# Design review: a minibinder for a YbaK domain protein

The target is a YbaK/aminoacyl-tRNA synthetase-associated domain-containing protein from Chloroflexota: MQAYSIPGEILHLSTPTPTVETAAQAVGTSVDQIIKSILFMVDQQPVLAIACGLSSINSRAIANLYGVGRKRVKLASPATVLEISGYEVGAMPPFGHRQPLATLIDRRVLDFTDAYAGGGAENAILHLNPQDILRVTGAKVLDLLD

The starting design is a 67-residue minibinder: QSREEEIEELFAEVFQEGDPRKLENKLKKMSKKEIEEVQEVAEKIAGAFPRLYRLISSILNKFLASQ

Predicted structure:
Amino acid sequence: MQAYSIPGEILHLSTPTPTVETAAQAVGTSVDQIIKSILFMVDQQPVLAIACGLSSINSRAIANLYGVGRKRVKLASPATVLEISGYEVGAMPPFGHRQPLATLIDRRVLDFTDAYAGGGAENAILHLNPQDILRVTGAKVLDLLD
Amino acid sequence: QSREEEIEELFAEVFQEGDPRKLENKLKKMSKKEIEEVQEVAEKIAGAFPRLYRLISSILNKFLASQ
Repeated sequence: MQAYSIPGEILHLSTPTPTVETAAQAVGTSVDQIIKSILFMVDQQPVLAIACGLSSINSRAIANLYGVGRKRVKLASPATVLEISGYEVGAMPPFGHRQPLATLIDRRVLDFTDAYAGGGAENAILHLNPQDILRVTGAKVLDLLD
Repeated sequence: QSREEEIEELFAEVFQEGDPRKLENKLKKMSKKEIEEVQEVAEKIAGAFPRLYRLISSILNKFLASQ
């Protein structure tokens, strides 16, 4: 029986980093290397979308992938994020959730070898190679920004 | 969709995206009454989502101080 290993390193910071900009400042990197993990609901199906920086995920890209109208793709509420992923909103890592999640990665995330994501707690940041997200989750790579 | 639900969705977007400017930009376009509605919704979530509340409250306080 093979035990899972979690890729990357958890960094424990002395300050809260609730935004992309505060996280980048705390670790001393560009905002483009901050990874955000955003939970959407396509009807009743949770879909995790991963992008970096201050770019906004275009829900139209998700709707097109699933063959549904845009109104059927909604950002998950804070309560739904906690229930589905097991993590508080704003601290969600790209993997290690309460249940497996269908995962989408914006192709530009893979341009980096070092990136920083939510570490599962308020002052925790996961430092990792984004390729490891693909390895662990089997995520589909596409253009999530349009 | 109720006004309360619209505001909660805005809060969720700000927090999941990690970008306070989306709320800041909308606050600039709101009336005094609309800002009071945002404050009321923020107070409702404070007990259940204290981290979300802290971020939203920080943004609101900075905005109001700049008026």

The binder's first helix lies against a nonpolar patch formed by target Ile38, Leu75, Pro78 and Val89. The following loop and second helix meet target Thr19, Val20, Leu54 and Ser56, while the fourth helix faces the target's Pro18, Glu88 and Glu122.

All structures and binding changes described here are computed predictions, not measurements.

## 1. R51K

The calculation is indifferent to R51K, so the starting design remains the current lead. Lysine keeps both of arginine's salt bridges, to target Glu88 and Glu122, suggesting that either positive group serves.

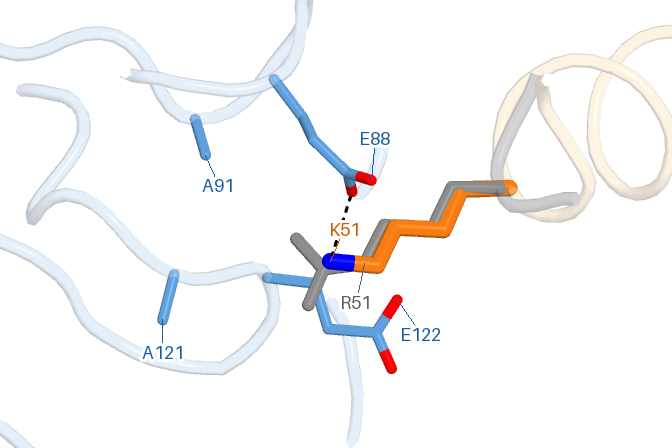
R51K beside target Glu88 and Glu122, with the old side chain gray, the new one orange and target residues blue. These views use one predicted model apiece and draw its polar contacts as dashes; the text follows the consensus of the predictions, so the two can differ.

## 2. G18H/R51K

G18H/R51K is disfavored by the calculation and set aside. Binder Gly18, in a loop, makes a backbone hydrogen bond with target Val20, whereas the variant cannot be placed reliably. Since R51K alone is neutral, histidine is the likely cause, perhaps by crowding that close approach.

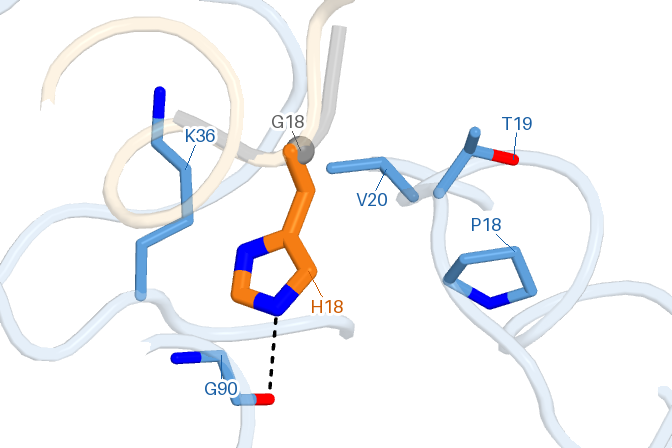
G18H near target Pro18, Thr19 and Val20.

## 3. Q16F/R21E

The calculation strongly disfavors Q16F/R21E. Binder Gln16 sits among target Ile38, Leu75 and Val89 and hydrogen-bonds to the backbone of Leu39 and Ala76; binder Arg21 only grazes target Leu54. The variant has no dependable pose. A rigid ring may fit the pocket poorly, but the charge reversal could also contribute.

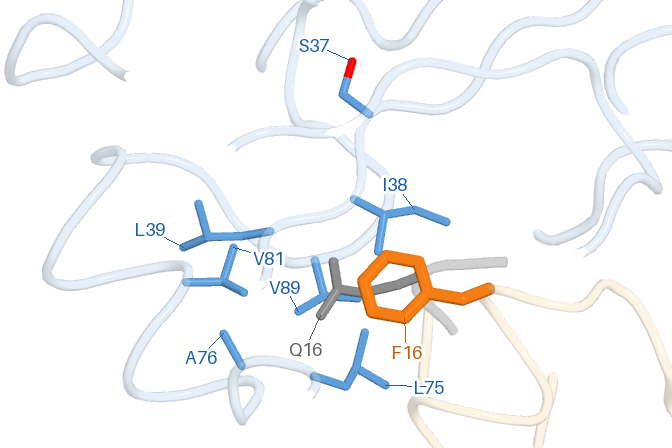
Q16F among target Ile38, Leu39, Leu75 and Val89.

## 4. E13L

E13L is neither favored nor disfavored, and is not kept. Both side chains rest on target Leu75 from the first helix, so this contact seems not to need a charge.

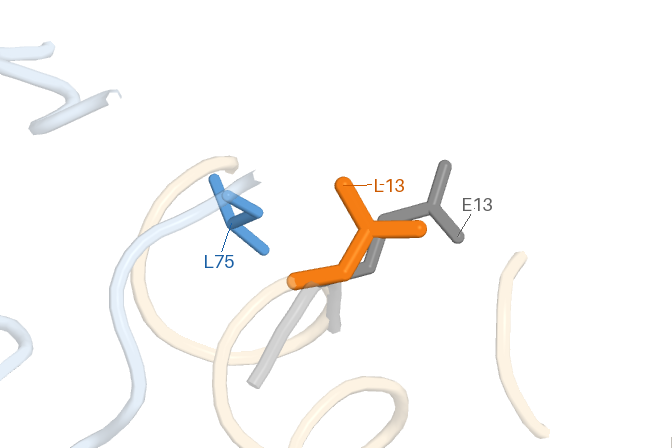
E13L beside target Leu75.

## 5. Q16L/G18M

Q16L/G18M is heavily disfavored. Leucine cannot make glutamine's side-chain hydrogen bonds, and methionine adds bulk where the binder loop meets target Val20. Either could explain why the model finds no convincing arrangement.

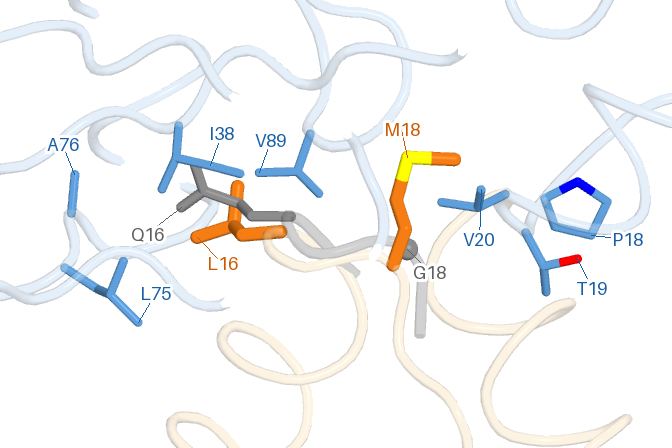
Q16L/G18M with target Val20, Ile38, Leu75 and Val89.

## 6. A12M

With A12M the prediction is essentially unchanged, and alanine stays. Methionine keeps the contact with target Pro78 and adds Val89, but the binder shifts. Its Gln16 leaves target Val89 and trades hydrogen bonds to Leu39 and Ala76 for ones to Lys36 and Ile57. Gains and losses may cancel.

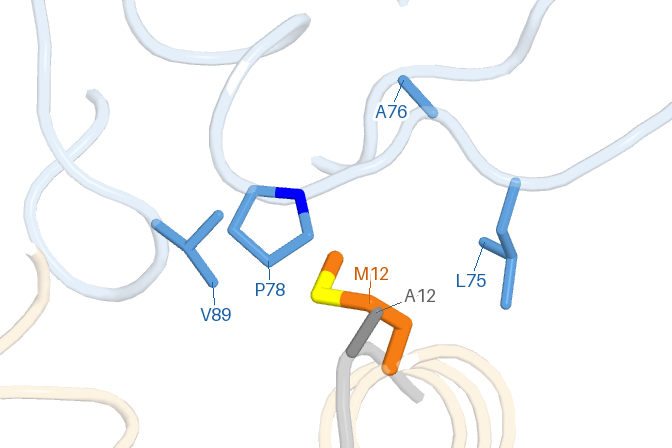
A12M near target Pro78 and Val89.

## 7. Q16I/K22Y

This step, Q16I/K22Y, is disfavored. It removes the groups through which binder Gln16 bonds to the target backbone and binder Lys22 to target Ser56. The resulting pose is uncertain, and the two effects cannot be separated.

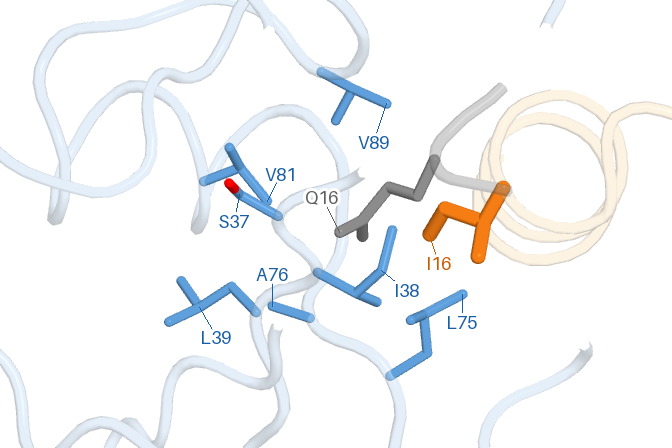
Q16I among target Ile38, Leu39, Ala76 and Val89.

## 8. Q16M/R51S

The calculation favors Q16M/R51S, which becomes the current lead. Binder Met16 gives up glutamine's hydrogen bonds and nestles against target Ile38, Leu39, Val81 and Val89. Its flexible, unbranched chain may suit this nonpolar pocket better than phenylalanine, leucine or isoleucine. Binder Ser51 replaces the salt bridges with a backbone hydrogen bond to target Glu88 and a hydrogen bond to Glu122. Either mutation could supply the gain.

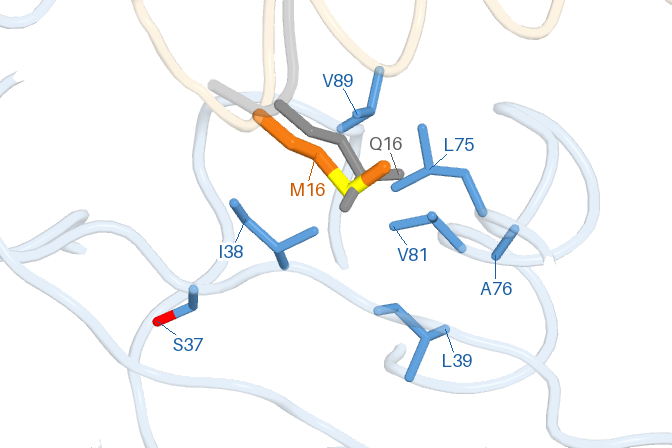
Q16M among target Ile38, Leu39, Val81 and Val89.

## 9. E13D/R54M

Against the new lead, E13D/R54M is strongly disfavored. Aspartate shortens the side chain that meets target Leu75, and methionine cannot keep arginine's salt bridge to target Glu122. With no trustworthy pose, both remain plausible causes.

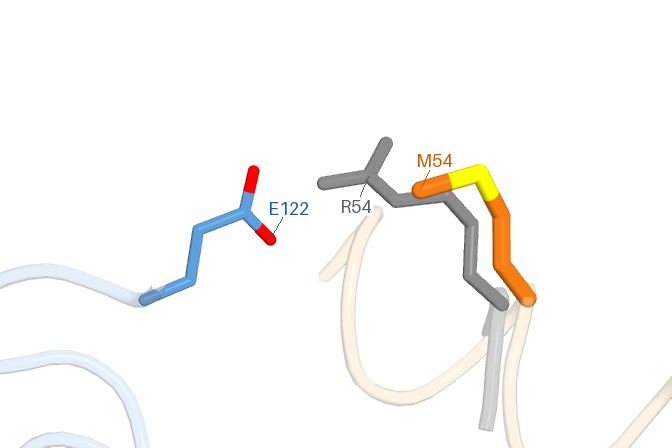
R54M near target Glu122, with the variant laid onto the earlier design's pose.

## 10. E8F/K22R

E8F/K22R is disfavored by a wide margin. In the lead, binder Glu8 just brushes target Pro78 and binder Lys22 bonds to target Ser56. The variant's placement is unresolved; the new ring, the larger basic group or both may be hard to accommodate.

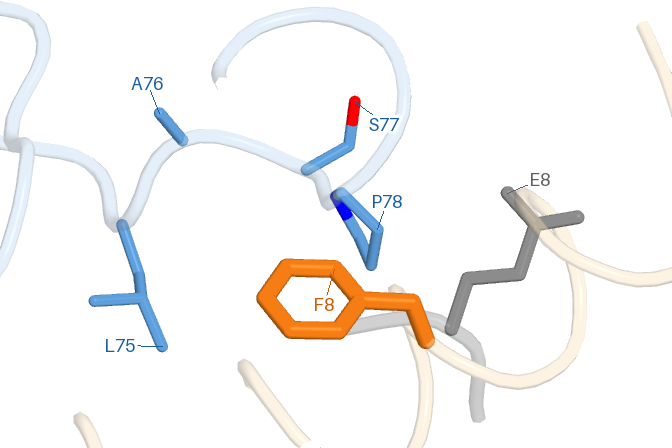
E8F near target Ala76, Ser77 and Pro78.

## 11. R54K

R54K is favored by the calculation and joins the current lead. From the fourth helix, lysine forms a salt bridge with target Glu122 just as arginine does, so the contacts do not explain the gain.

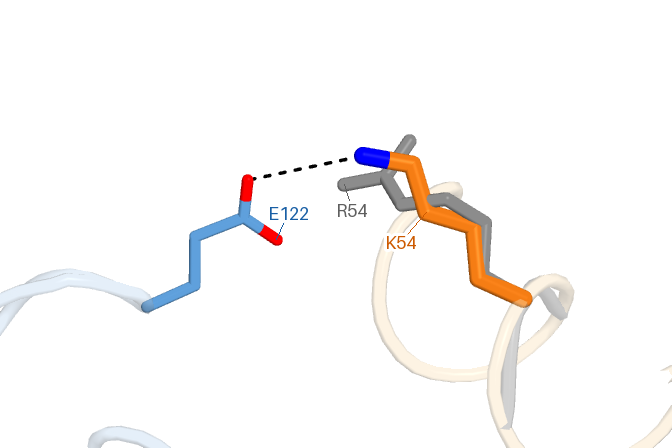
R54K beside target Glu122.

## 12. E17L

The calculation sharply disfavors E17L. In the lead, binder Glu17 pairs with target Lys36, lies against Ile38 and Ser56, and hydrogen-bonds to the Ile57 backbone. Leucine's side chain can make neither polar interaction, which may be why no reliable pose emerges.

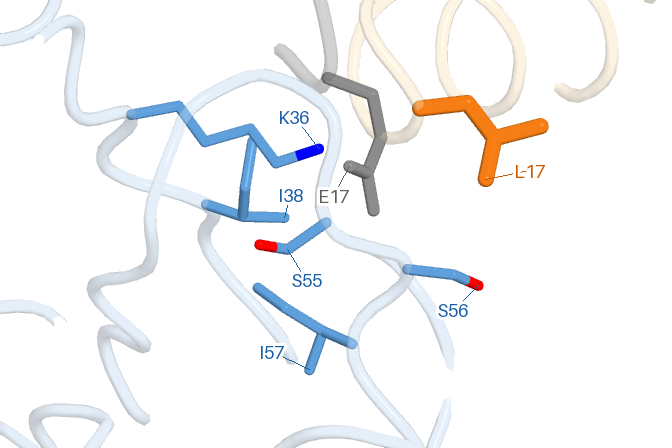
E17L with target Lys36, Ile38, Ser56 and Ile57.

## 13. F15A

F15A is strongly favored and is carried forward. Phenylalanine, on the first helix, touches target Pro18, Val89 and Gly90, while alanine keeps only Val89. Elsewhere, binder Phe49 gains contact with target Glu88, and binder Ser51 settles against target Glu122. Removing the ring plausibly lets the rest of the binder seat better.

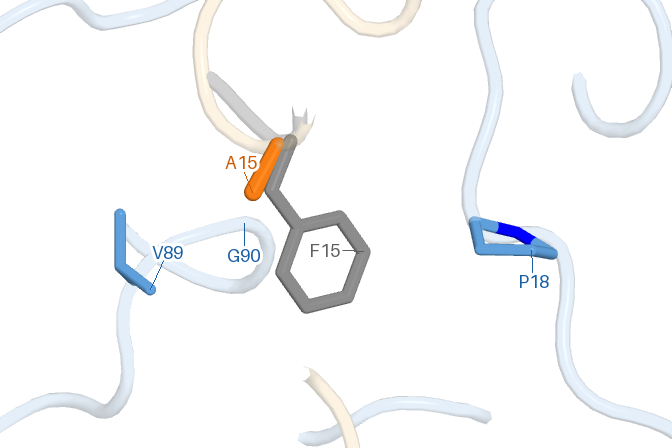
F15A beside target Pro18, Val89 and Gly90.

## 14. E17Y

E17Y comes out level with the current lead and is not adopted. Tyrosine loses the salt bridge but lies against target Lys36, Ile38, Ser56 and Ile57, and keeps the hydrogen bond to the Ile57 backbone. Compared with leucine, this suggests that reach and hydrogen bonding can stand in for charge.

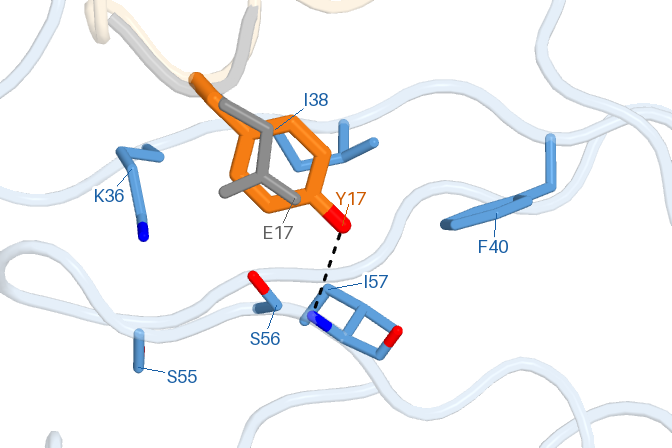
E17Y with target Lys36, Ile38, Ser56 and Ile57.

## 15. E17S/R21I

The calculation disfavors E17S/R21I. Binder Ser17 only skims target Lys36 and Ile38, binder Ile21 holds no consistent contact, and binder Phe49 loses target Glu88. Serine is probably too short to replace glutamate, though its effect is not isolated.

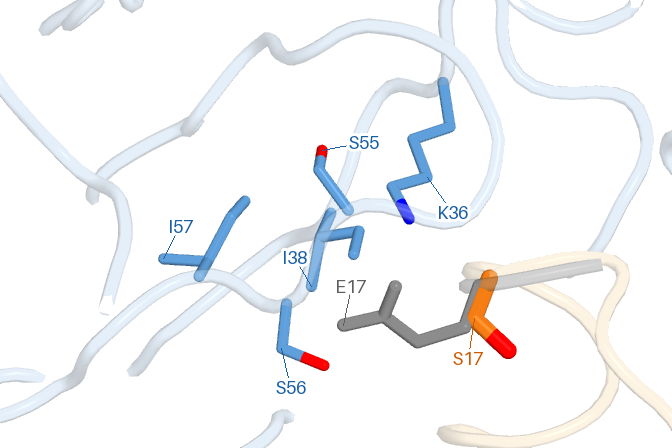
E17S with target Lys36, Ile38 and Ile57.

## 16. E8W

E8W is heavily disfavored. Tryptophan rests on target Pro78, which glutamate hardly reaches, but binder Glu17 loses its bond to target Ile57 and binder Phe49 parts from target Glu88. Bulk here may lever the binder out of place, which would also fit step 10.

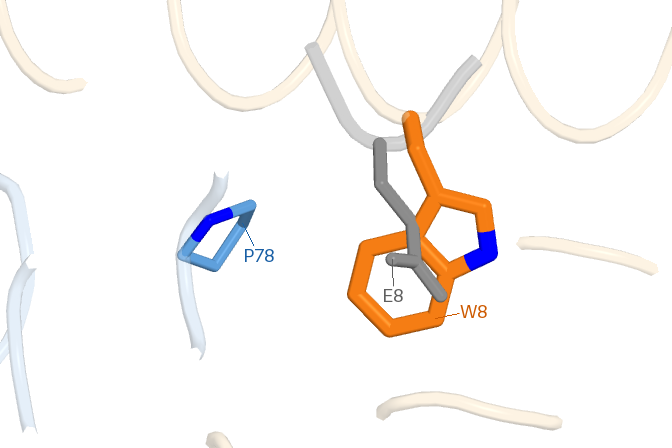
E8W beside target Pro78.

## 17. A12Y/L52I

The calculation strongly disfavors A12Y/L52I. Both positions still touch target Pro78, but isoleucine lacks leucine's contact with Val89 and backbone hydrogen bond to Glu88. Although binder Arg21 gains target Leu54, binder Ala15 loses target Val89 and binder Met16 loses target Leu39 and Val81. Together the mutations appear to loosen the central packing.

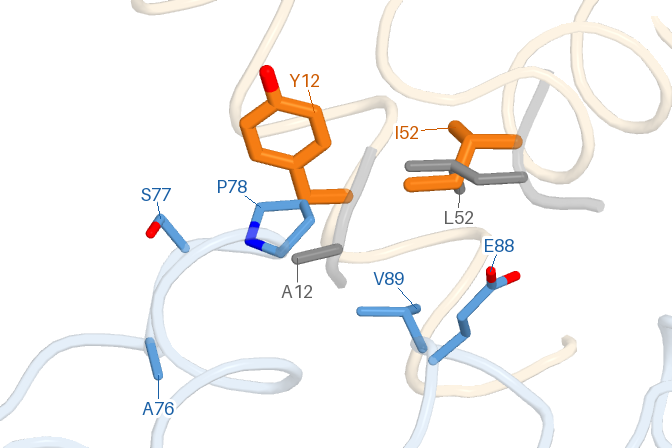
A12Y/L52I around target Pro78, Glu88 and Val89.

## 18. E13I/L55Y

E13I/L55Y is also strongly disfavored. Binder Ile13 adds target Ile38 to the Leu75 contact, and binder Tyr55 extends from target Pro18 to Thr19. However, binder Glu17 loses its hydrogen bond to target Ile57, a disturbance that may outweigh the extra packing.

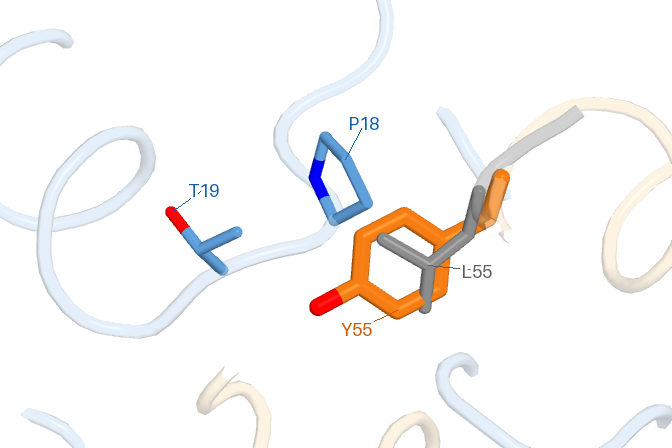
L55Y beside target Pro18 and Thr19.

## 19. K22I/F49Y

K22I/F49Y makes no appreciable difference to the calculation, so the lead stands. The binder's loop residue Tyr49 keeps phenylalanine's contacts with target Pro78, Ala79, Leu82 and Glu88 and adds a hydrogen bond to the Ala79 backbone. Binder Ile22 gives up the bond to target Ser56. The effects may offset each other, or both may be small.

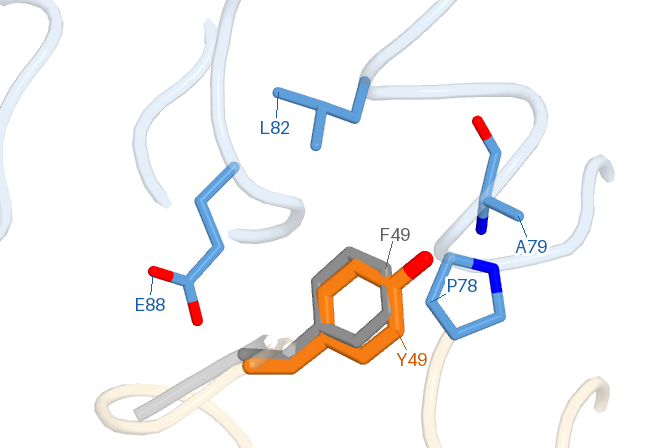
F49Y with target Pro78, Ala79, Leu82 and Glu88.

## The final design

The best design overall carries F15A/Q16M/R51S/R54K. The calculation strongly favors it over the start and models its interface with confidence.

Final sequence: QSREEEIEELFAEVAMEGDPRKLENKLKKMSKKEIEEVQEVAEKIAGAFPSLYKLISSILNKFLASQ

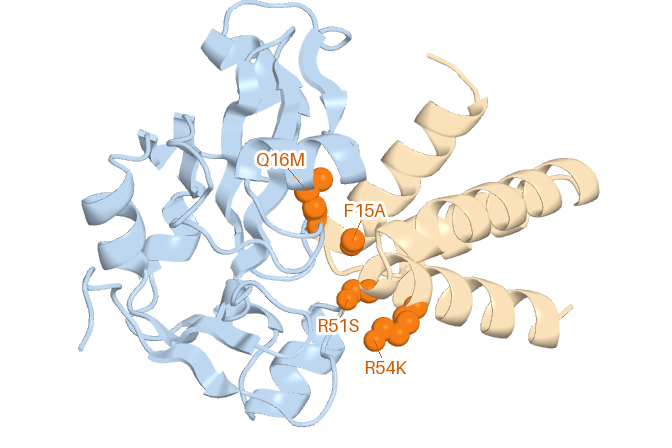
The final complex, with the target pale blue, the binder pale orange and side chains that differ from the start as orange spheres.

## What this target wants

At the center, the predictions favor a small residue at binder position 15 beside a flexible, nonpolar Met16, which reaches target Ile38, Leu39, Leu75, Val81 and Val89. Methionine's benefit is seen only together with Ser51. Binder position 17 appears to need a long side chain that bonds to the target's Ile57 backbone, as glutamate and tyrosine do. Binder Gly18 is best retained beside target Val20.

Toward target Glu88 and Glu122, the favored binder combination is a hydrogen-bonding Ser51 and a positive Lys54. Aromatic Phe49 and nonpolar Leu52 cover target Pro78, while binder Leu55 meets target Pro18.

The predictions argue against tryptophan at binder position 8 and leucine at 17. Paired mutations also cast doubt on larger residues at 18, on branched or aromatic hydrophobes at 16, and on A12Y/L52I and E13I/L55Y. Added bulk tends to be disfavored when its new contacts come at the cost of those made by binder Met16 and Glu17.